# Nanobody mutations against a bacterial Rid family detoxifying hydrolase

Target, a bacterial Rid family detoxifying hydrolase: MKKAIEGKDIPQAVGPYSAAIRVKDMLFTSGQLPINPETNELVKGDIKLVAKQIFKNIENILMKEGFSLDDVVKVTVFSASMSYFNDFNEYYATLFKKPFPARSFFEVSKLPKDAQLEAEVIAIKS

Starting nanobody, numbered sequentially: QVQLQESGGGLVQAGGSLRLSCAASGTGYRIPYAGWYRQAPGKEREFVATIMEKGLTDYADSVKGRFTISRDNAKNTVYLQMNSLKPEDTAVYYCAVRLEGKKTTTVRKVYWGQGTQVTVSS

Backbone model:
Amino acid sequence: MKKAIEGKDIPQAVGPYSAAIRVKDMLFTSGQLPINPETNELVKGDIKLVAKQIFKNIENILMKEGFSLDDVVKVTVFSASMSYFNDFNEYYATLFKKPFPARSFFEVSKLPKDAQLEAEVIAIKS
Amino acid sequence: QVQLQESGGGLVQAGGSLRLSCAASGTGYRIPYAGWYRQAPGKEREFVATIMEKGLTDYADSVKGRFTISRDNAKNTVYLQMNSLKPEDTAVYYCAVRLEGKKTTTVRKVYWGQGTQVTVSS
């Protein structure tokens, strides 16, 4: 049985999807945009601040089900430009300890709301 | 290093009230996100309530209308007012806070309290 994860402290889903789904010990997030849930505004500009907002949103989701970033096993990053890779990595390196999650990072044609980055995770609780 | 001091737990009769406090030590940081979580014996830790820096709150359905989260930013303290307590509210309650340094974008850390026992007798 799957459980939808919701909350006022997570950017609201604006279509036929859940912010995240939990099944047993597994949690799957939707792609998280760098939207501040208190202001509903998109963070743009400095890639480290953009990434920061994305992973704050992901962590808020994880914590609702008792997960943490330490439970993340896969990260998928959608970028509007490969030029963001080094700045993203600089911030990203502060979030995880070894062993690191598996990761995909690639350029896409366009993201919702003209965002610079979007990311999703899969987490597994041991 | 930041430490969280939880207080206010204890034994209470069903229908009673308790107020939990969580004070974060230290200076030079903001608390953009804080919450209360609970864990009953043999169960997973579950979300109870959260509050963001500007006062946006969220509650688990099981406590909505009975519990109120609030914060005092001047004291770096988060509160949980628990009214109309039921035996199923019996658990260890944990405070969690996210800290951000005022001048750095590279440090983000969630700190957990040691927990405070709440026991609601029937």

All structures here are computed, so every effect on binding is a prediction rather than a measurement.

## Candidate 1: K109R

K109R, in CDR3, ranks about level with the starting design, which remains the running best. Lys109 has no stable target partner, and arginine only brings a positive charge near the target's similarly charged Lys97.

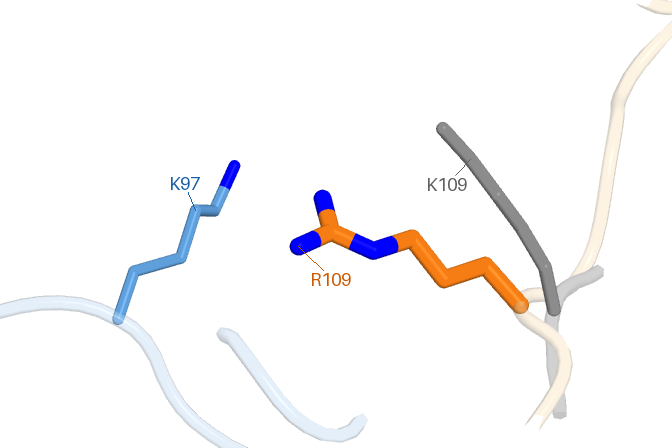
K109R near target Lys97, with the old side chain gray, the new one orange and the target blue. Only one of the repeated predictions is pictured each time, with dashes for its possible hydrogen bonds; some don't hold up in repeat predictions, and the text doesn't count them.

## Candidate 2: V110Y

Predicted affinity decreases with V110Y in CDR3. Valine rests against target Met63. Tyrosine keeps that contact, reaches target Ser68 and hydrogen-bonds to target Glu59. These additions do not explain the decline, though the larger ring may be hard to accommodate.

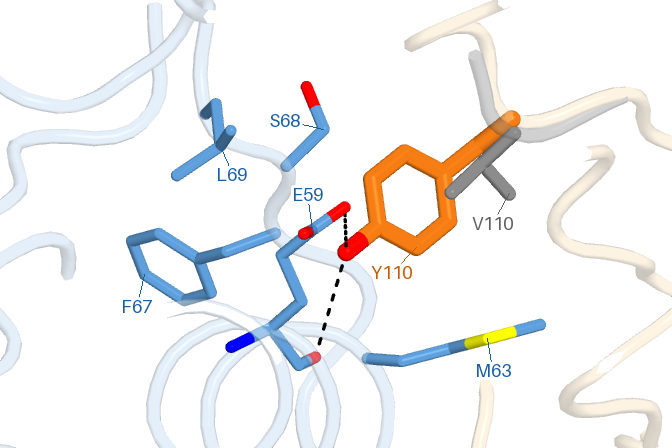
V110Y near target Glu59, Met63 and Ser68, with the old binder overlaid on the new pose.

## Candidate 3: D58M

D58M, in CDR2, ranks far worse. Asp58 lies against target Gly7 and Lys8 and forms a salt bridge with target Lys64, despite the nearby negative charge of target Asp9. The methionine variant cannot be placed reliably on the target, so the lost bridge is only a plausible cause.

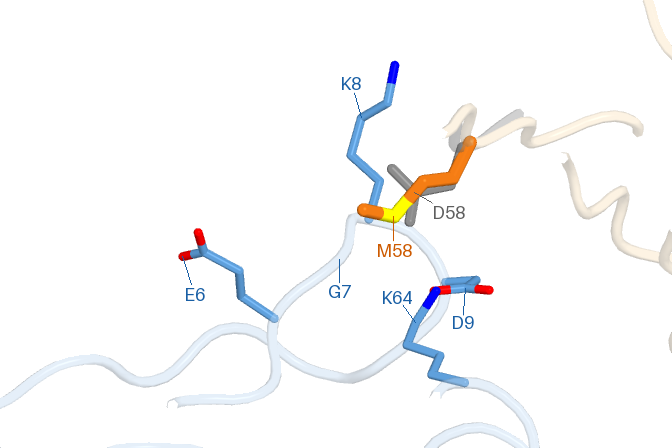
D58M with target Gly7, Lys8, Asp9 and Lys64.

## Candidate 4: G55H

With G55H in CDR2, the nanobody is predicted to bind more weakly. Both residues only graze target Glu38, so contacts offer no explanation. The loop may need a backbone shape that glycine adopts more easily.

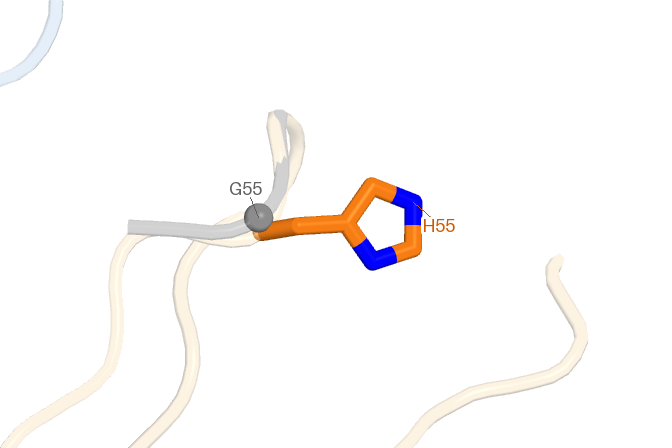
G55H, with no target residue close enough to be drawn.

## Candidate 5: L56F

L56F, in CDR2, is inferior by the score. Leucine touches two target loops, at Lys8 and at Pro37 and Glu38. Phenylalanine trades Pro37 for Asp9, while binder Lys54 loses its hold on Glu38 and binder Glu100 its bridge to target Lys56. The ring may shift the interface more than new framework contacts from Tyr37 and Trp112 can offset.

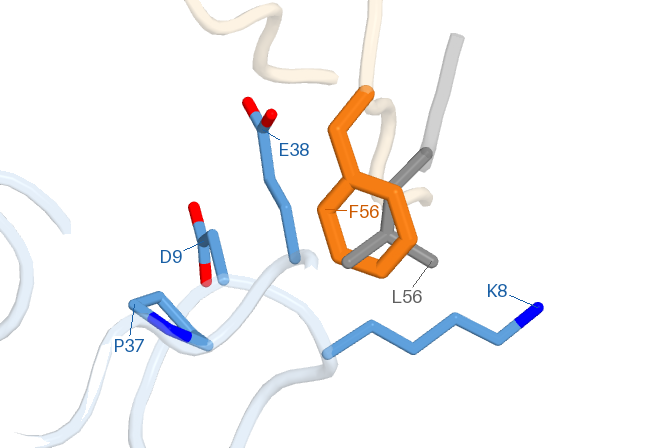
L56F with target Lys8, Asp9, Pro37 and Glu38.

## Candidate 6: K54S

The CDR2 mutation K54S ranks worse. Lysine lies along target Glu38 and makes a backbone hydrogen bond to it. Serine also hydrogen-bonds to Glu38 but loses the packing, and binder Met52 leaves target Pro37. Although binder Tyr37 and Arg108 gain contacts, a long, positive side chain seems better suited to this acidic neighbor.

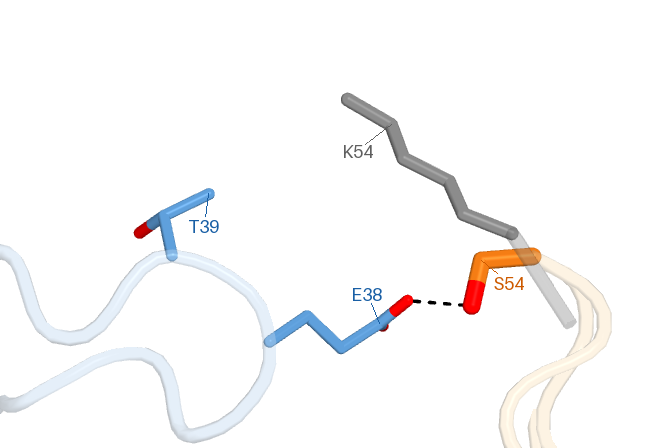
K54S beside target Glu38 and Thr39.

## Candidate 7: D58Y

Predicted affinity decreases sharply with D58Y. No dependable complex emerges, leaving the new contacts unknown. Like methionine, tyrosine removes the charge that pairs with target Lys64 and adds bulk beside target Gly7 and Lys8, and either could be responsible.

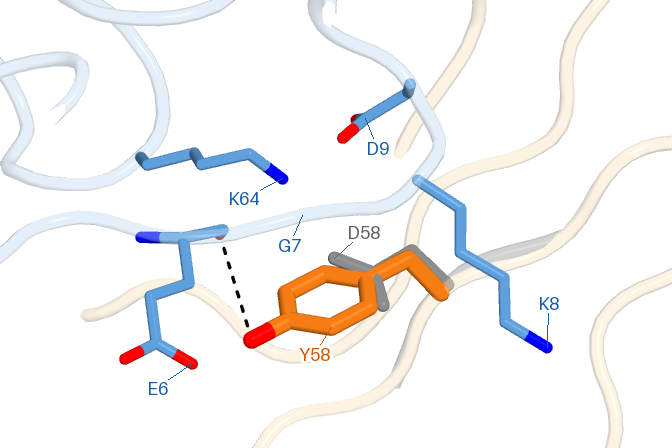
D58Y with target Gly7, Lys8, Asp9 and Lys64.

## Candidate 8: L56N

The L56N candidate is predicted to bind more weakly. Asparagine hydrogen-bonds to the backbone of target Lys8 and stays against target Glu38, adding a backbone hydrogen bond there. Leucine's packing with target Lys8 and Pro37 disappears, and polar bonds apparently do not replace that nonpolar fit.

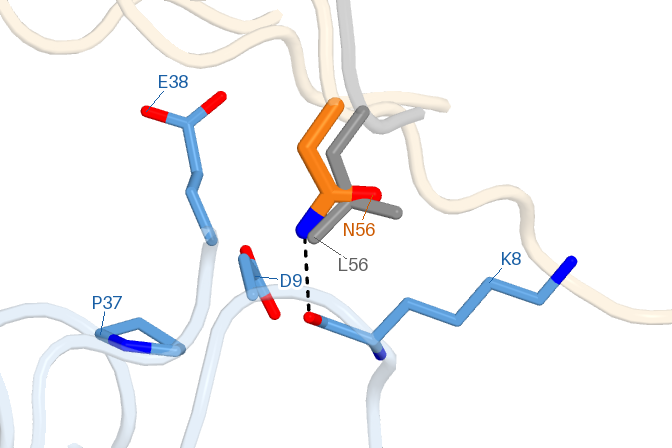
L56N with target Lys8, Pro37 and Glu38.

## Candidate 9: Y33L

Y33L, in CDR1, ranks worse. Tyrosine hydrogen-bonds to target Asp9 and fits against it and the target's helical Asn60 and Met63. Leucine scarcely reaches them. Lost length and polarity probably outweigh a new backbone hydrogen bond from binder Thr104 to target Lys52.

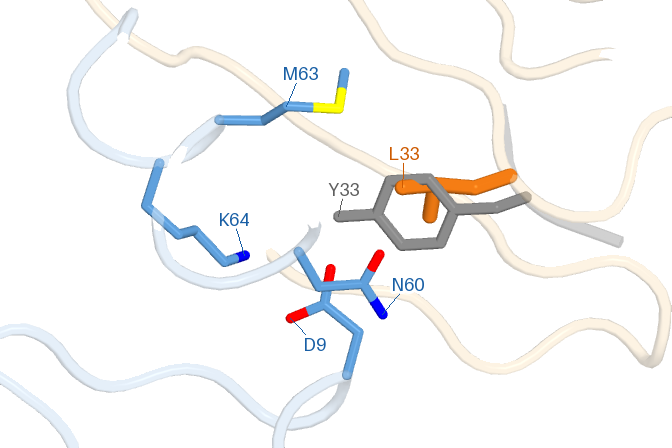
Y33L with target Asp9, Asn60 and Met63.

## Candidate 10: L56Q

By the score, L56Q is inferior, and the starting design is still the running best. Glutamine retains contact with target Lys8 and Glu38 and adds a backbone hydrogen bond to the latter. Like phenylalanine and asparagine, it loses target Pro37, suggesting that leucine's shape suits this spot.

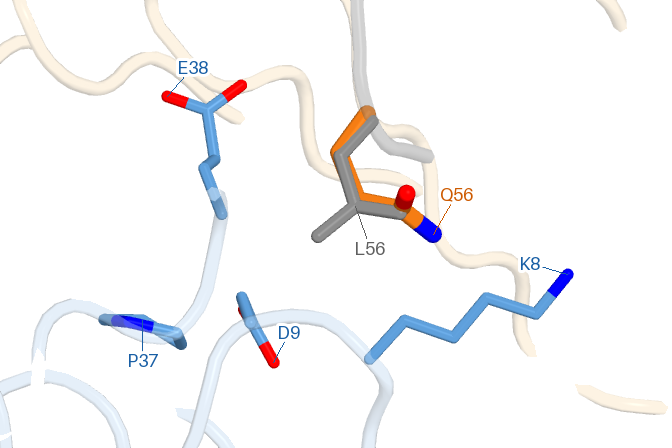
L56Q with target Lys8, Pro37 and Glu38.

## Candidate 11: R108E

Predicted affinity increases with R108E in CDR3, and this candidate becomes the running best. Arginine pairs with target Glu59, whereas glutamate lies against target Lys52 and forms salt bridges with it and target Lys56. Binder Arg98 also settles against Lys56, while binder Glu100 loses its bridge to that residue. An acid at position 108 seems a better match for this helix's lysines.

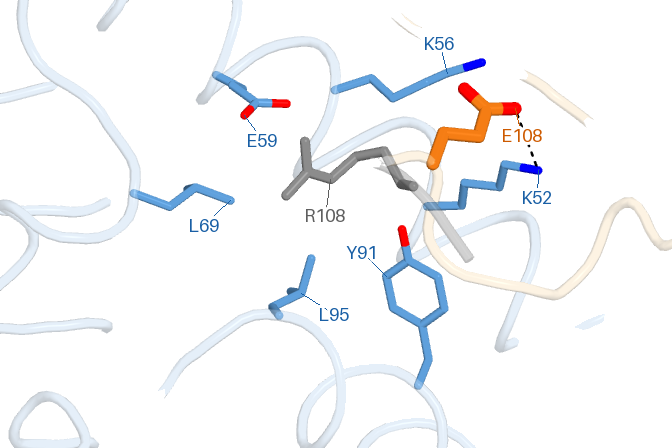
R108E with target Lys52, Lys56 and Glu59.

## Candidate 12: E100S

Added to R108E, the CDR3 mutation E100S ranks better and is carried forward. Glu100 has a salt bridge to target Lys52, while serine has no lasting target contact, so contacts alone do not explain the gain. With binder Glu108 engaging the same lysine, removing Glu100 may ease repulsion between the acids.

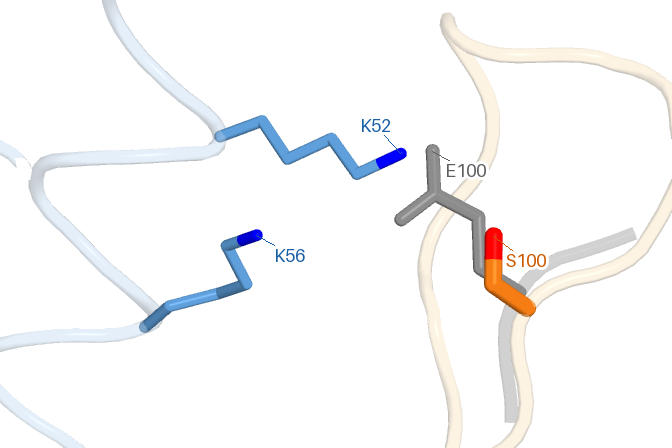
E100S near target Lys52 and Lys56.

## Candidate 13: T104E

T104E, in CDR3, leaves predicted affinity essentially unchanged and is not kept. Both residues hydrogen-bond to target Lys52 through the backbone, and glutamate adds no salt bridge, which may be why the side chain matters little.

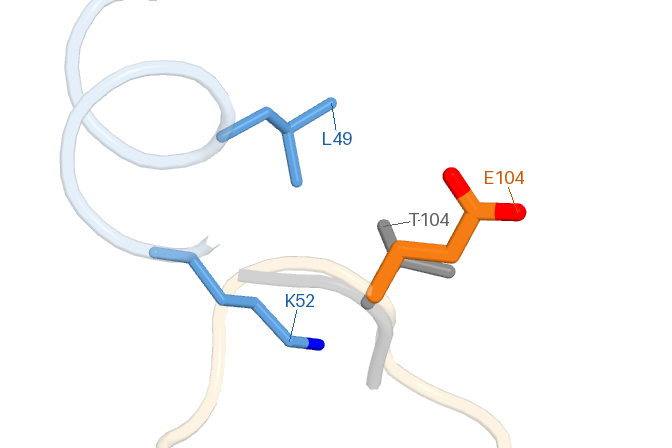
T104E near target Leu49 and Lys52.

## Candidate 14: P32D

P32D, in CDR1, is superior by the score and joins R108E and E100S in the running best. Proline has no consistent target partner, but aspartate forms a salt bridge with target Lys56. Binder Val110 also gains contact with target Glu59. The benefit plausibly comes from engaging the basic patch with another loop.

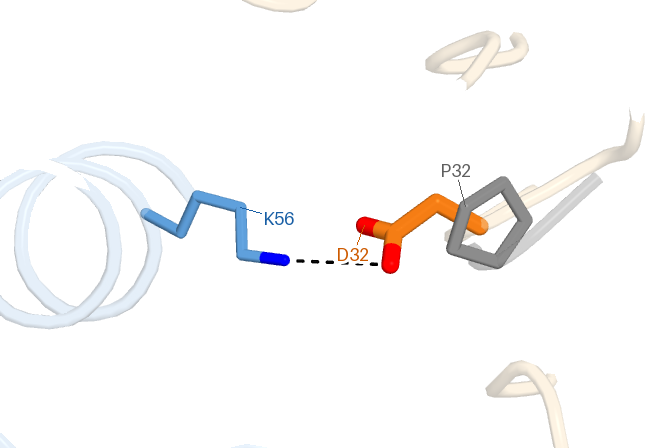
P32D beside target Lys56.

## Candidate 15: Y33K

Y33K ranks about the same as the running best, so tyrosine stays. Lysine preserves the packing with target Asp9 and Asn60, replaces the hydrogen bond to Asp9 with a salt bridge, and hydrogen-bonds to Asn60. Binder Thr50 now touches Asp9 without its hydrogen bond, while binder Asp58 gains one to the backbone of target Lys8. Unlike leucine, lysine appears to supply the necessary reach and polar tip.

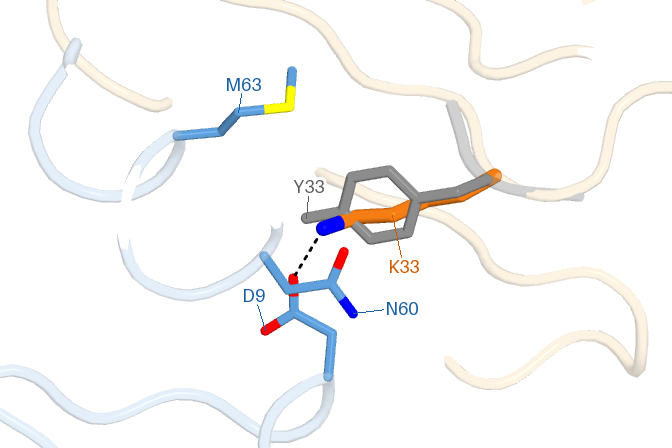
Y33K with target Asp9, Asn60 and Met63.

## Candidate 16: K54R

With K54R, the nanobody is predicted to bind about as tightly, and the running best is unchanged. Arginine reproduces lysine's packing and backbone hydrogen bond with target Glu38, consistent with either long, basic residue serving here.

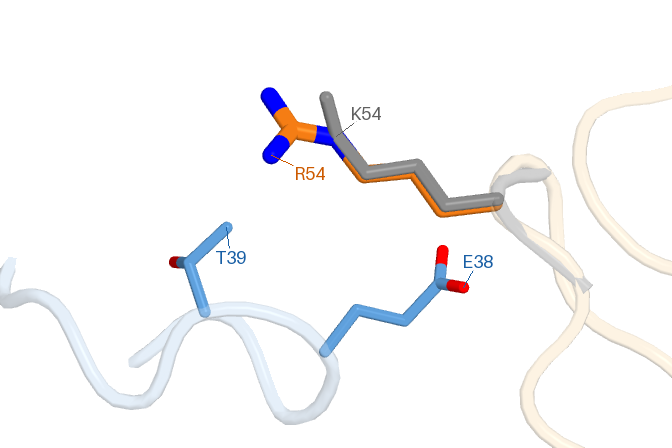
K54R beside target Glu38 and Thr39.

## Candidate 17: D58K

D58K ranks far worse and is dropped. The modeled complex is too uncertain to assign contacts. Lysine could in principle pair with target Asp9, but it removes the acidic partner of target Lys64 and may repel both that residue and target Lys8.

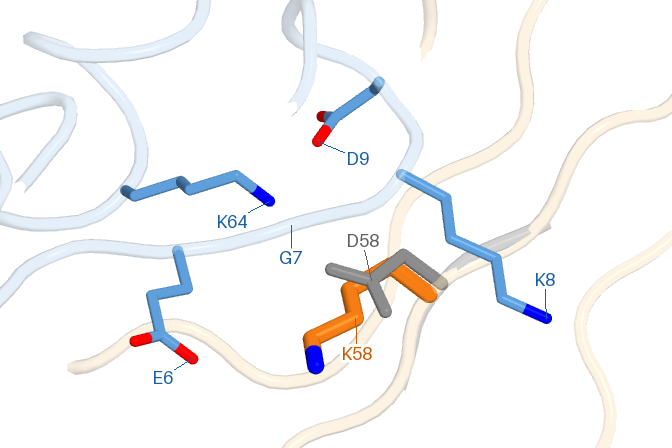
D58K with target Lys8, Asp9 and Lys64.

## Final design

The best design overall is candidate 14, which carries P32D, E100S and R108E. It ranks far better than the start, and its interface is predicted with confidence.

Final sequence: QVQLQESGGGLVQAGGSLRLSCAASGTGYRIDYAGWYRQAPGKEREFVATIMEKGLTDYADSVKGRFTISRDNAKNTVYLQMNSLKPEDTAVYYCAVRLSGKKTTTVEKVYWGQGTQVTVSS

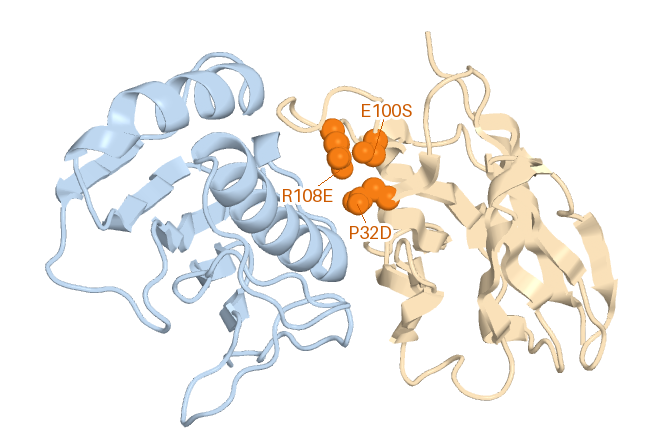
The final complex, with the target pale blue, the binder pale orange and the side chains of P32D, E100S and R108E as orange spheres.

## What this target wants from a binder

The predictions favor well-placed acids facing the target's helical lysines: binder Asp32 toward Lys56, Glu108 toward Lys52 and Lys56, and Asp58 toward Lys64. Position 58 is the most sensitive tested, with methionine, tyrosine and lysine all ranking far worse. Negative charge alone is not enough, since glutamate adds nothing at 104, and serine outranks it at 100 once Glu108 is present.

Toward the target loops bearing Asp9, Pro37 and Glu38, the models favor a long hydrogen-bond donor at binder position 33, a long basic residue at 54, glycine at 55 and leucine at 56. Compact, nonpolar Val110 suits target Met63. Binder Arg98 pairs with target Glu59, and binder Val107 meets target Tyr91, Thr94 and Leu95, though no mutation tests either position.

The predictions argue against replacing Asp58, shortening the side chains at 33 or 54, adding rings at 55, 56 or 110, and trading Leu56's nonpolar fit for extra hydrogen bonds.